# Tuning a helical minibinder against the clostridial protease Prp

The binder covered a largely helical face of Prp, the ribosomal processing cysteine protease from Clostridia. This surface ran from a nonpolar patch of alanine, valine and isoleucine, through a band of serine and threonine, to an edge bearing acidic side chains.

Target sequence: MISADLYLSANEEIIGFEFSGHAFFADSGKDIVCAAASVLATTTVNSLELQLDLHNHYTVDEKSGYLKCMLPKDLSQDKFEKAQIILKTLEIGIKSIELNFSQYIKLSHRRWN

Starting binder, 75 residues: SEELLDRSIDRFERAVEENAGRIDRSDINLVAAAMGAFFAAAALIKDPERRERLVRRGVRILERFLEGLRRRLSQ

Predicted structure:
């Protein structure tokens, strides 16, 4: 099972995300759900970099199936609003997968301290 | 992050190919979600040569998925 966690601010804005589970970056072709989730997550990381010029915003360990991405605290309001669109698109994509594959992936919302 | 995305696309392509005989209607939503995000990200790439390469990879993945679905329906 893949754990997909969205981190929320006090204002319920998305400020980061985390994917974990050994299957998340697995090389086996058995788990198309895991591969699709990893495309969504890595696309989101890339979009934040290319559209908002973010750097050092993510940590990855492909061997353990781990990816964490956090928005920097000093993000301008313009970039923060654009990041919300990008991150909400990720949320919609994961929910779409979870709809029929809930035994393989679970989306959770967590408050970030 | 370009290399990380490329490896994830490679894994997805292999997964589609290896599951081609088992693809069904529930896989359509999954593929649509992943490829939708992929093509949206590809459209944002300013280098036309890299953008076109990524789009062609995405088209190949869809072709393999549709081939697998067609074989499933003919069984």
């Amino acid at each position: 099972m893949i754990s997909a966690d969205l981190y929320l601010s006090a204002n319920e804005e998305i400020i980061g995300f985390e994917f974990s589970g050994h299957a998340f970056f697995a090389d086996s072709g058995k788990d198309i759900v895991c591969a699709a989730a990893s495309v969504l997550a890595t696309t989101t990381v890339n979009s934040l970099e290319l559209q908002l010029d973010l750097h050092n915003h993510y940590t990855v360990d492909e061997k353990s199936g781990y990816l964490k991405c956090m928005l920097p605290k000093d993000l301008s309001q313009d970039k923060f609003e654009k990041a919300q669109i990008i991150l909400k698109t990720l949320e919609i994509g994961i929910k779409s997968i979870e709809l029929n594959f809930s035994q393989y992936i679970k989306l959770s919302h967590r408050r970030w301290n | 992050s370009e290399e990380l995305l490329d490896r994830s696309i490679d894994r997805f392509e292999r997964a589609v190919e290896e599951n081609a005989g088992r693809i069904d209607r529930s896989d359509i939503n999954l593929v649509a979600a992943a490829m939708g995000a992929f093509f949206a990200a590809a459209a944002l790439i300013k280098d036309p040569e890299r953008r076109e390469r990524l789009v062609r990879r995405g088209v190949r993945i869809l072709e393999r998925f549709l081939e697998g679905l067609r074989r499933r329906l003919s069984q």

Nothing was measured at the bench; all structures and effects on binding were a model's predictions.

In the starting complex, the binder's first helix lay along the target from Asn46 and Tyr58 to Gly29 and Ile32. Its second helix ran alongside, reaching from target Phe101 to Gln51. Each round applied one or two swaps to the best binder so far, called the baseline, and was judged against it.

## Round 1: S8L

The S8L swap was disfavored by the calculation. Binder Ser8, in the first helix, had hydrogen-bonded to target Ser38 and Thr42 while resting against Val39. The leucine variant could not be placed reliably on the target. Leucine has no hydroxyl and needs more room, so it probably fitted this close, polar spot poorly.

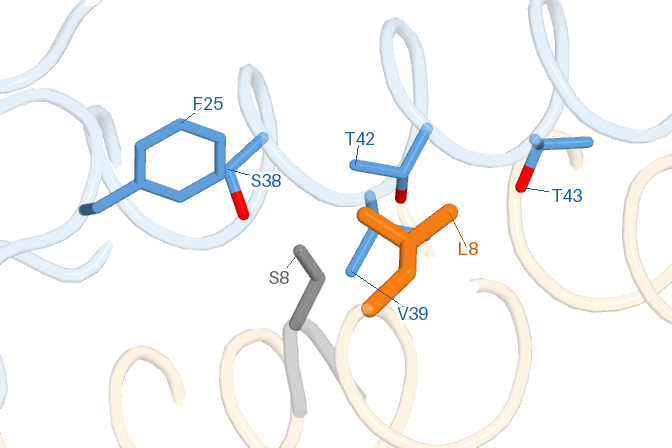
S8L overlaid on the earlier pose near target Phe25, Ser38, Val39, Thr42 and Thr43, with the old side chain gray, the new one orange and target residues blue. Only one of the repeated predictions is pictured each time, with dashes for its possible hydrogen bonds; the text follows the consensus of the predictions, so the two can differ.

## Round 2: R7K and F12V

Together, R7K and F12V made a poorer predicted binder. In the first helix, Arg7 had formed a salt bridge with target Glu62, and Phe12 had covered target Ile32, Ala35, Ala36 and Val39. No dependable pose emerged. Lysine kept the charge whereas valine gave up much nonpolar surface, but this round could not separate their effects.

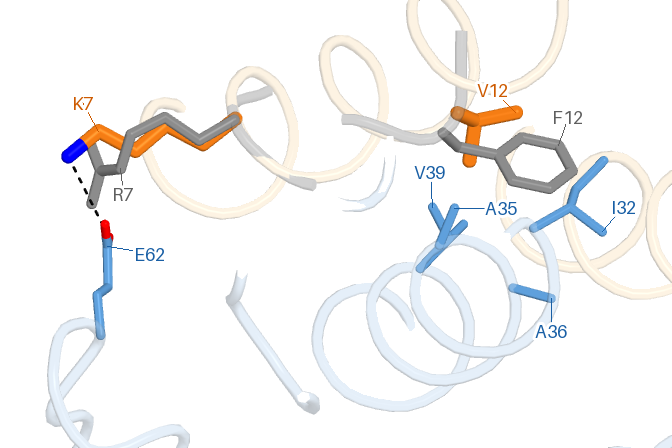
R7K and F12V with target Ile32, Ala35, Ala36, Val39 and Glu62.

## Round 3: F12V

On its own, F12V was predicted to be damaging, and the starting design remained the baseline. The binder's placement was again uncertain, even with its Arg7 intact. A short, branched valine probably could not span the nonpolar patch that the phenyl ring had covered.

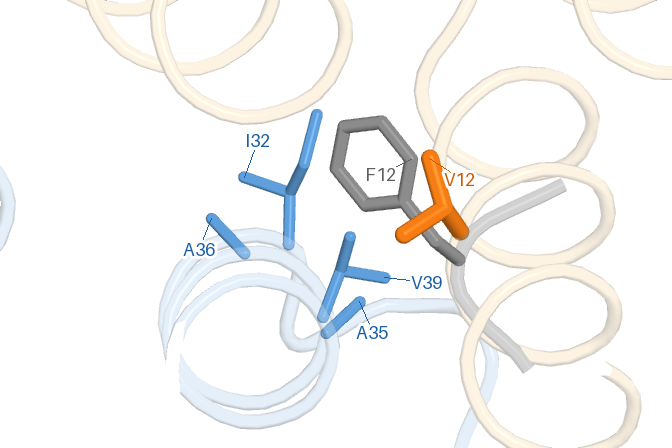
F12V facing target Ile32, Ala35, Ala36 and Val39.

## Round 4: E2V

The calculation strongly favored E2V, which entered the baseline. At the start of the first helix, glutamate and valine alike only grazed target Asn46. Elsewhere, the backbone hydrogen bond of binder Ser1 moved from target Tyr58 to Asn46, binder Arg11 gained a hydrogen bond to target Ser38, and binder Ala34 met target Val39. Binder Leu4 lost touch with target Phe25 and Val60.

Removing a negative charge near the target's acidic edge may have let the helix settle differently, though the swapped residue's own contacts did not explain so large a gain.

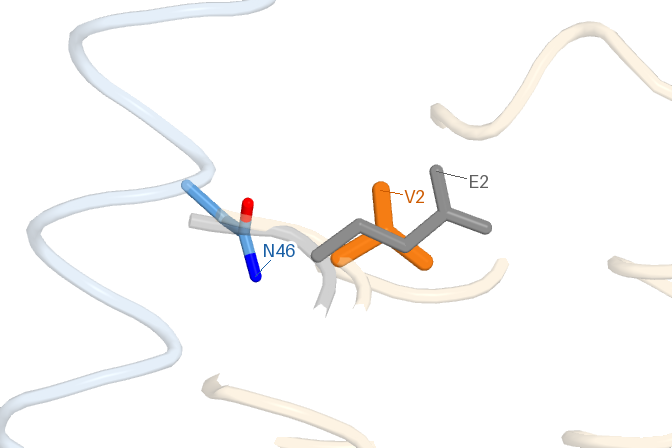
E2V beside target Asn46.

## Round 5: L30M

L30M gave a poorer predicted binder and was set aside. Like leucine, methionine at this second-helix position lay against target Ile32, Val33, Ala36, Ile97 and Phe101. Binder Leu4 regained target Val60, while binder Arg11 lost its hydrogen bond to target Ser38. That loss may have mattered, but the local contacts offered no explanation.

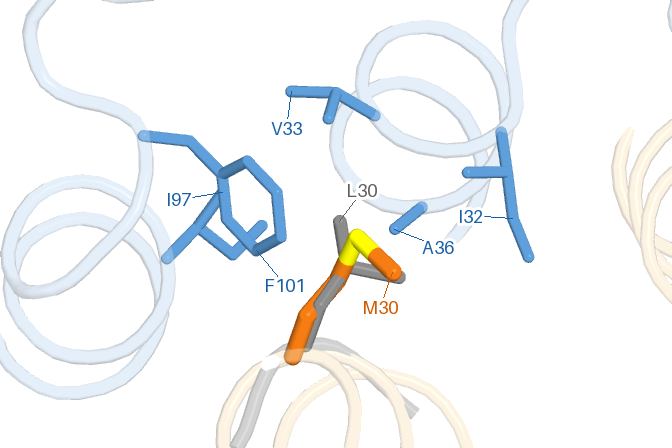
L30M among target Ile32, Val33, Ala36, Ile97 and Phe101.

## Round 6: L4E and S8V

Pairing L4E with S8V was predicted to be highly damaging. Binder Leu4 had leaned on target Thr42, Tyr58 and Glu62, and binder Ser8 had hydrogen-bonded to target Ser38 and Thr42. The variant had no trustworthy pose. The new glutamate may have been repelled by target Glu62, and valine could not replace the serine's hydrogen bonds; either could have contributed.

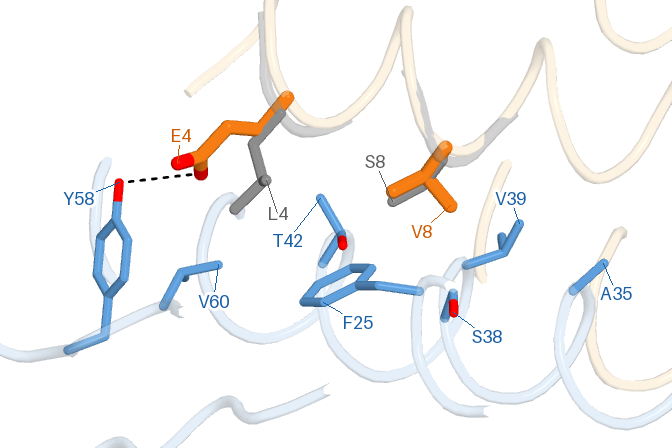
L4E and S8V with target Phe25, Ala35, Ser38, Val39, Thr42, Tyr58 and Val60.

## Round 7: F12E and N19G

F12E with N19G was strongly disfavored by the calculation, and the binder's position became uncertain. Glutamate would have brought a charge onto the target's nonpolar patch around Ala35 and Val39. Binder Asn19 had only brushed target Lys30 and Ile32, but glycine could have loosened the end of the first helix. Neither effect was isolated.

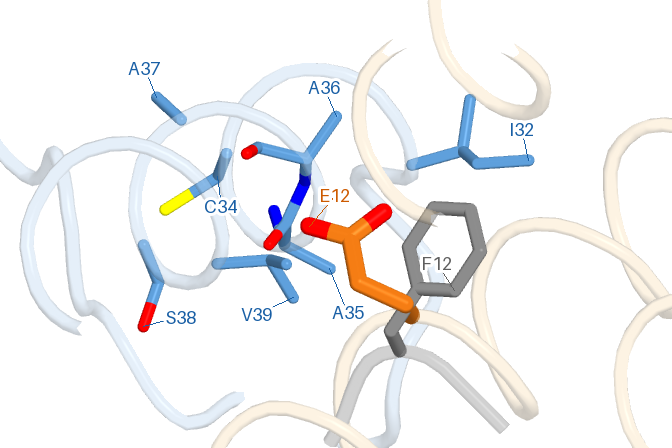
F12E overlaid on the earlier pose, with target Ile32 and Cys34 through Val39.

## Round 8: F12V

Repeated on the baseline carrying Val2, F12V produced a far poorer predicted binder. The ring's contacts with target Ile32, Ala35, Ala36 and Val39 again gave way to a complex that could not be modelled with confidence. The improvement at the helix tip evidently did not make the large side chain dispensable.

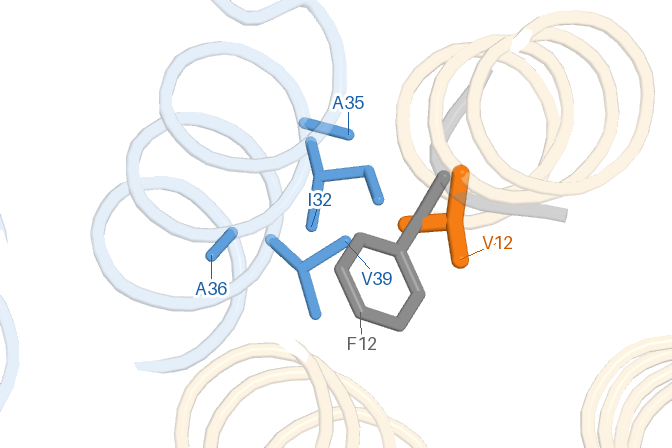
F12V next to target Ile32, Ala35, Ala36 and Val39.

## Round 9: N29P

N29P was predicted to be advantageous and joined E2V in the baseline. Early in the binder's second helix, Asn29 had only skimmed target Ser96, Leu99 and Asn100. Proline settled against target Leu99, and binder Ser26 gained a backbone hydrogen bond to target Asn100. Proline often disrupts helices but can suit their first turn, and here its rigid, nonpolar ring may have both steadied the backbone and matched the leucine.

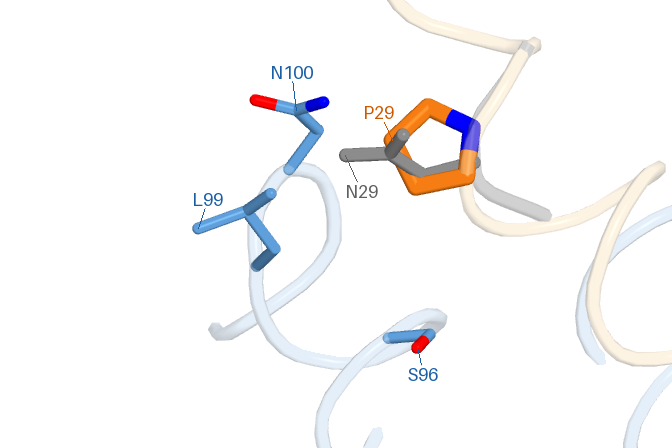
N29P beside target Ser96, Leu99 and Asn100.

## Round 10: A20S

The A20S swap was predicted to be tolerated, with essentially no change, and was not carried forward. Neither residue made a lasting target contact from the loop after the binder's first helix, which probably explained the indifference.

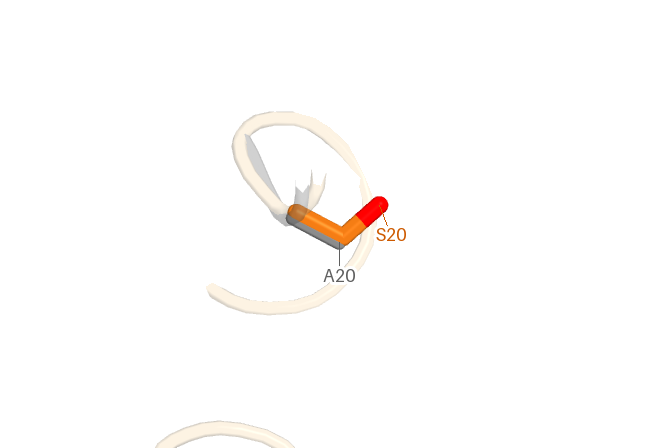
A20S, with no target residue near enough to draw.

## Round 11: F12L and L44A

Combining F12L and L44A yielded a much poorer predicted binder. Binder Leu12 kept target Ala35 and Val39 but no longer reached Ile32 or Ala36. In the second helix, Ala44 kept target Leu50 but lost Gln51. Binder Glu18 also parted from target Lys30. Both swaps reduced coverage of the target, so the cost could not be assigned to either alone.

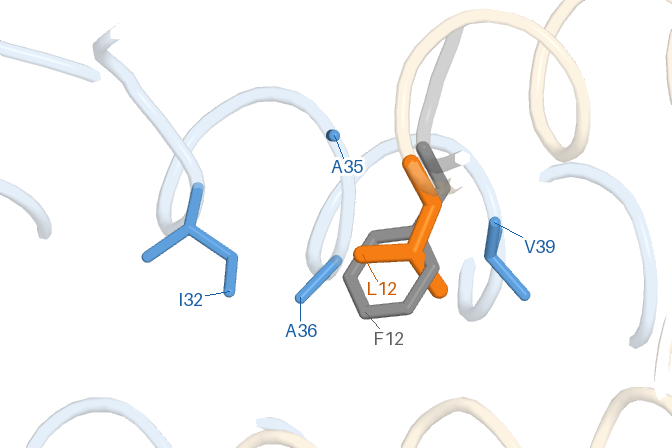
F12L with target Ile32, Ala35, Ala36 and Val39.

## Round 12: R11E

The calculation heavily disfavored R11E. From the first helix, Arg11 had hydrogen-bonded to target Ser38 and formed a salt bridge with Glu62. Glutamate did neither, making only glancing contact with target Phe25, Gly29 and Ala35, and binder Arg7 stopped resting against target Glu62. Reversing the charge probably turned an attraction into a repulsion.

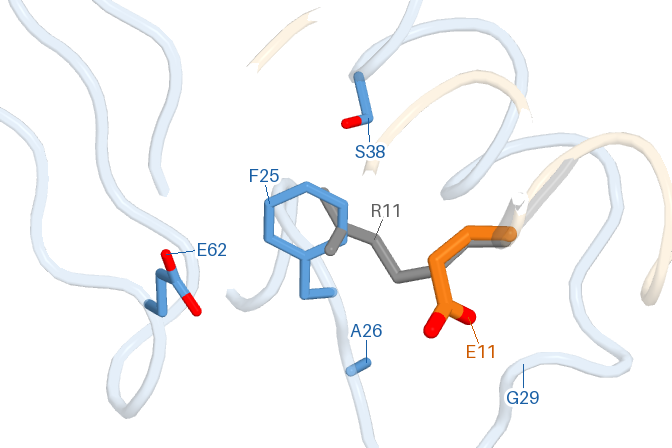
R11E with target Phe25, Ala26, Gly29, Ser38 and Glu62.

## Round 13: S8T and R11M

S8T plus R11M was predicted to be severely damaging. In the baseline, binder Ser8 hydrogen-bonded to target Thr42, and binder Arg11 engaged target Ser38 and Glu62; the variant found no convincing placement. Methionine is long but cannot form a salt bridge, while threonine keeps a hydroxyl but adds a methyl group that may have crowded the site. Their shares remained unresolved.

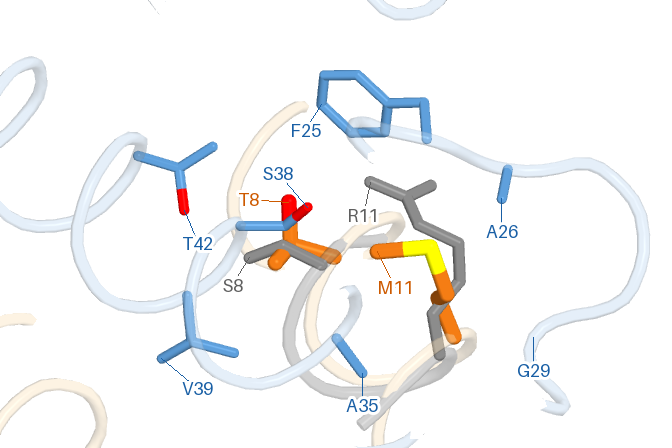
S8T and R11M with target Phe25, Ala26, Gly29, Ala35, Ser38, Val39 and Thr42.

## Round 14: L4V and R11T

With L4V and R11T, the design was a far poorer predicted binder. Binder Val4 retained target Thr42 but lost Tyr58, Val60 and Glu62. Binder Thr11 gave up the bonds to target Ser38 and Glu62 and scarcely reached Ala26, Gly29 and Ala35. Both side chains appeared too short, and a new contact between binder Ala15 and target Gly29 did not compensate.

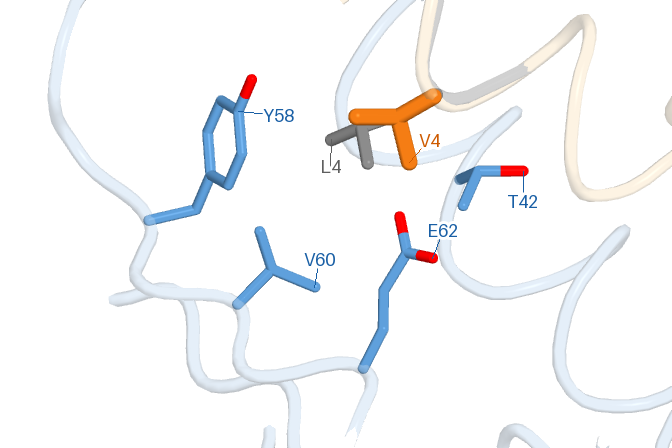
L4V with target Thr42, Tyr58, Val60 and Glu62.

## Round 15: L30M and R57K

L30M together with R57K was favored by the calculation, and both swaps entered the baseline. Binder Met30 kept leucine's contacts with target Ile32, Val33, Ala36, Ile97 and Phe101. Position 57, in the binder's third helix, had no persistent target contact before or after, while binder Leu5 gained one with target Thr42.

These contacts did little to explain the contrast with round 5. The difference could have come from Lys57 or from the binder's neighboring Pro29, which had been absent then.

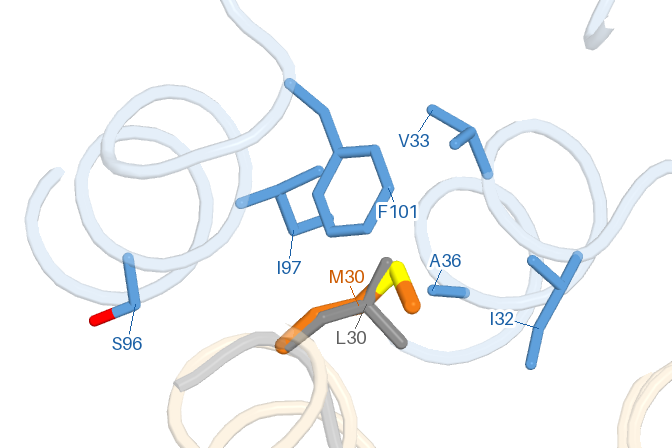
L30M among target Ile32, Val33, Ala36, Ser96, Ile97 and Phe101.

## Round 16: R14D and M30I

R14D and M30I were jointly predicted to be very damaging. Binder Ile30 touched the same target residues as methionine, and position 14 in the first helix held no steady contact either way. Target Ser38 lost its hydrogen bond with binder Arg11 and gained one with binder Ser8. Aspartate may have been unwelcome near target Asp27, Arg14's partner in the starting design, or isoleucine's branching may have fitted poorly; the contacts did not decide.

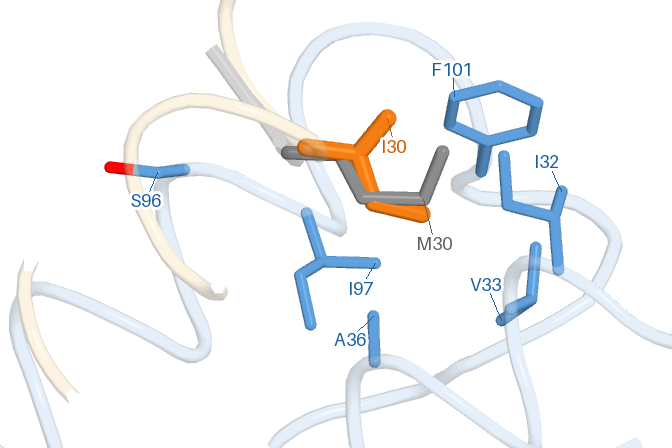
M30I among target Ile32, Val33, Ala36, Ser96, Ile97 and Phe101.

## Round 17: F12Y

F12Y was strongly disfavored by the calculation. Tyrosine still covered target Ile32, Ala35, Ala36 and Val39, and binder Ser8 gained a hydrogen bond to target Ser38. However, target Lys30 lost both its contact with binder Glu18 and its backbone hydrogen bond with binder Asn19. The added hydroxyl was probably hard to accommodate on a nonpolar patch and may have nudged the helix end away.

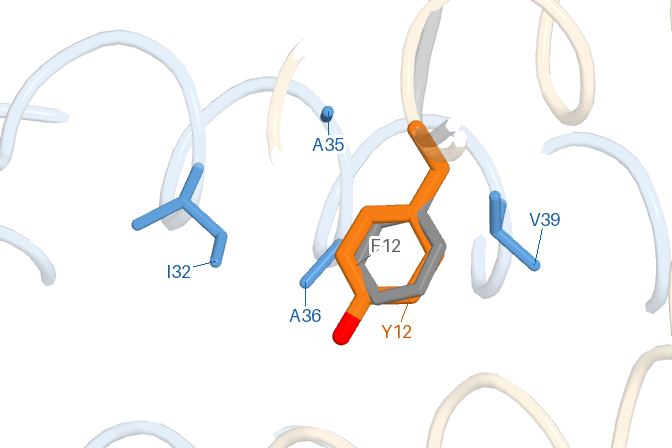
F12Y facing target Ile32, Ala35, Ala36 and Val39.

## Round 18: L4Y

L4Y made a poorer predicted binder, leaving the baseline unchanged. Binder Tyr4 kept target Tyr58, Val60 and Glu62 but lost Thr42. Binder Ser1, Leu5 and Arg7 lost their packing against target Tyr58, Thr42 and Glu62, respectively, although binder Ser8 gained a hydrogen bond to target Ser38. The larger ring may have propped up the start of the helix.

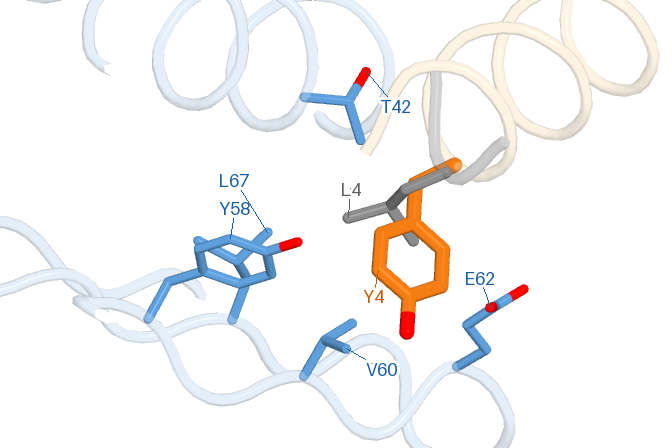
L4Y with target Thr42, Tyr58, Val60, Glu62 and Leu67.

## The final design

The best design came from round 15 and carried E2V, N29P, L30M and R57K. It was a far better predicted binder than the start, with a confidently modelled interface.

Final sequence: SVELLDRSIDRFERAVEENAGRIDRSDIPMVAAAMGAFFAAAALIKDPERRERLVRKGVRILERFLEGLRRRLSQ

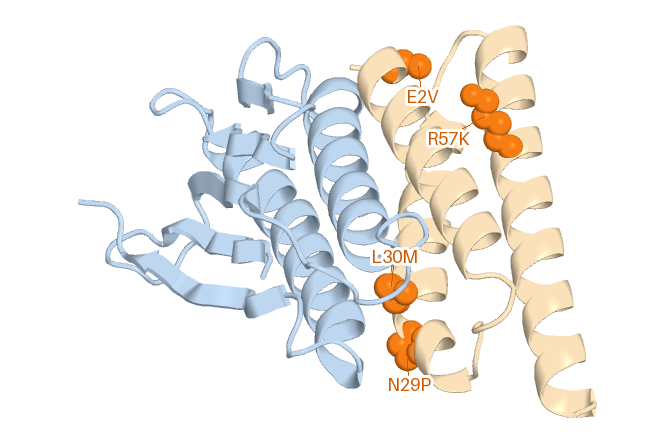
The final complex, with the target pale blue, the binder pale orange and the side chains that differ from the start as orange spheres.

## What this target wants from a binder

The predictions favored keeping the central contacts of the binder's first helix. The clearest cases were Phe12, a large nonpolar ring over target Ile32, Ala35, Ala36 and Val39, and Arg11, a long cation reaching target Ser38 and Glu62. They also favored a small hydroxyl side chain at binder position 8, against target Thr42, and a medium-sized aliphatic one at position 4, beside target Tyr58 and Val60.

On the second helix, binder position 30 occupied a nonpolar site between target Ile32 and Phe101, with leucine or methionine preferred depending on the rest of the sequence. The predicted gains traceable to single swaps lay at the rim: valine in place of glutamate at binder position 2, and proline at position 29 against target Leu99.

The calculations argued against valine or tyrosine at binder position 12, glutamate at 11, leucine at 8 and tyrosine at 4. Other replacements at those positions were disfavored only in pairs, which made them weaker evidence. Overall, the predictions favored preserving the size and polarity of the central side chains while refining the edges.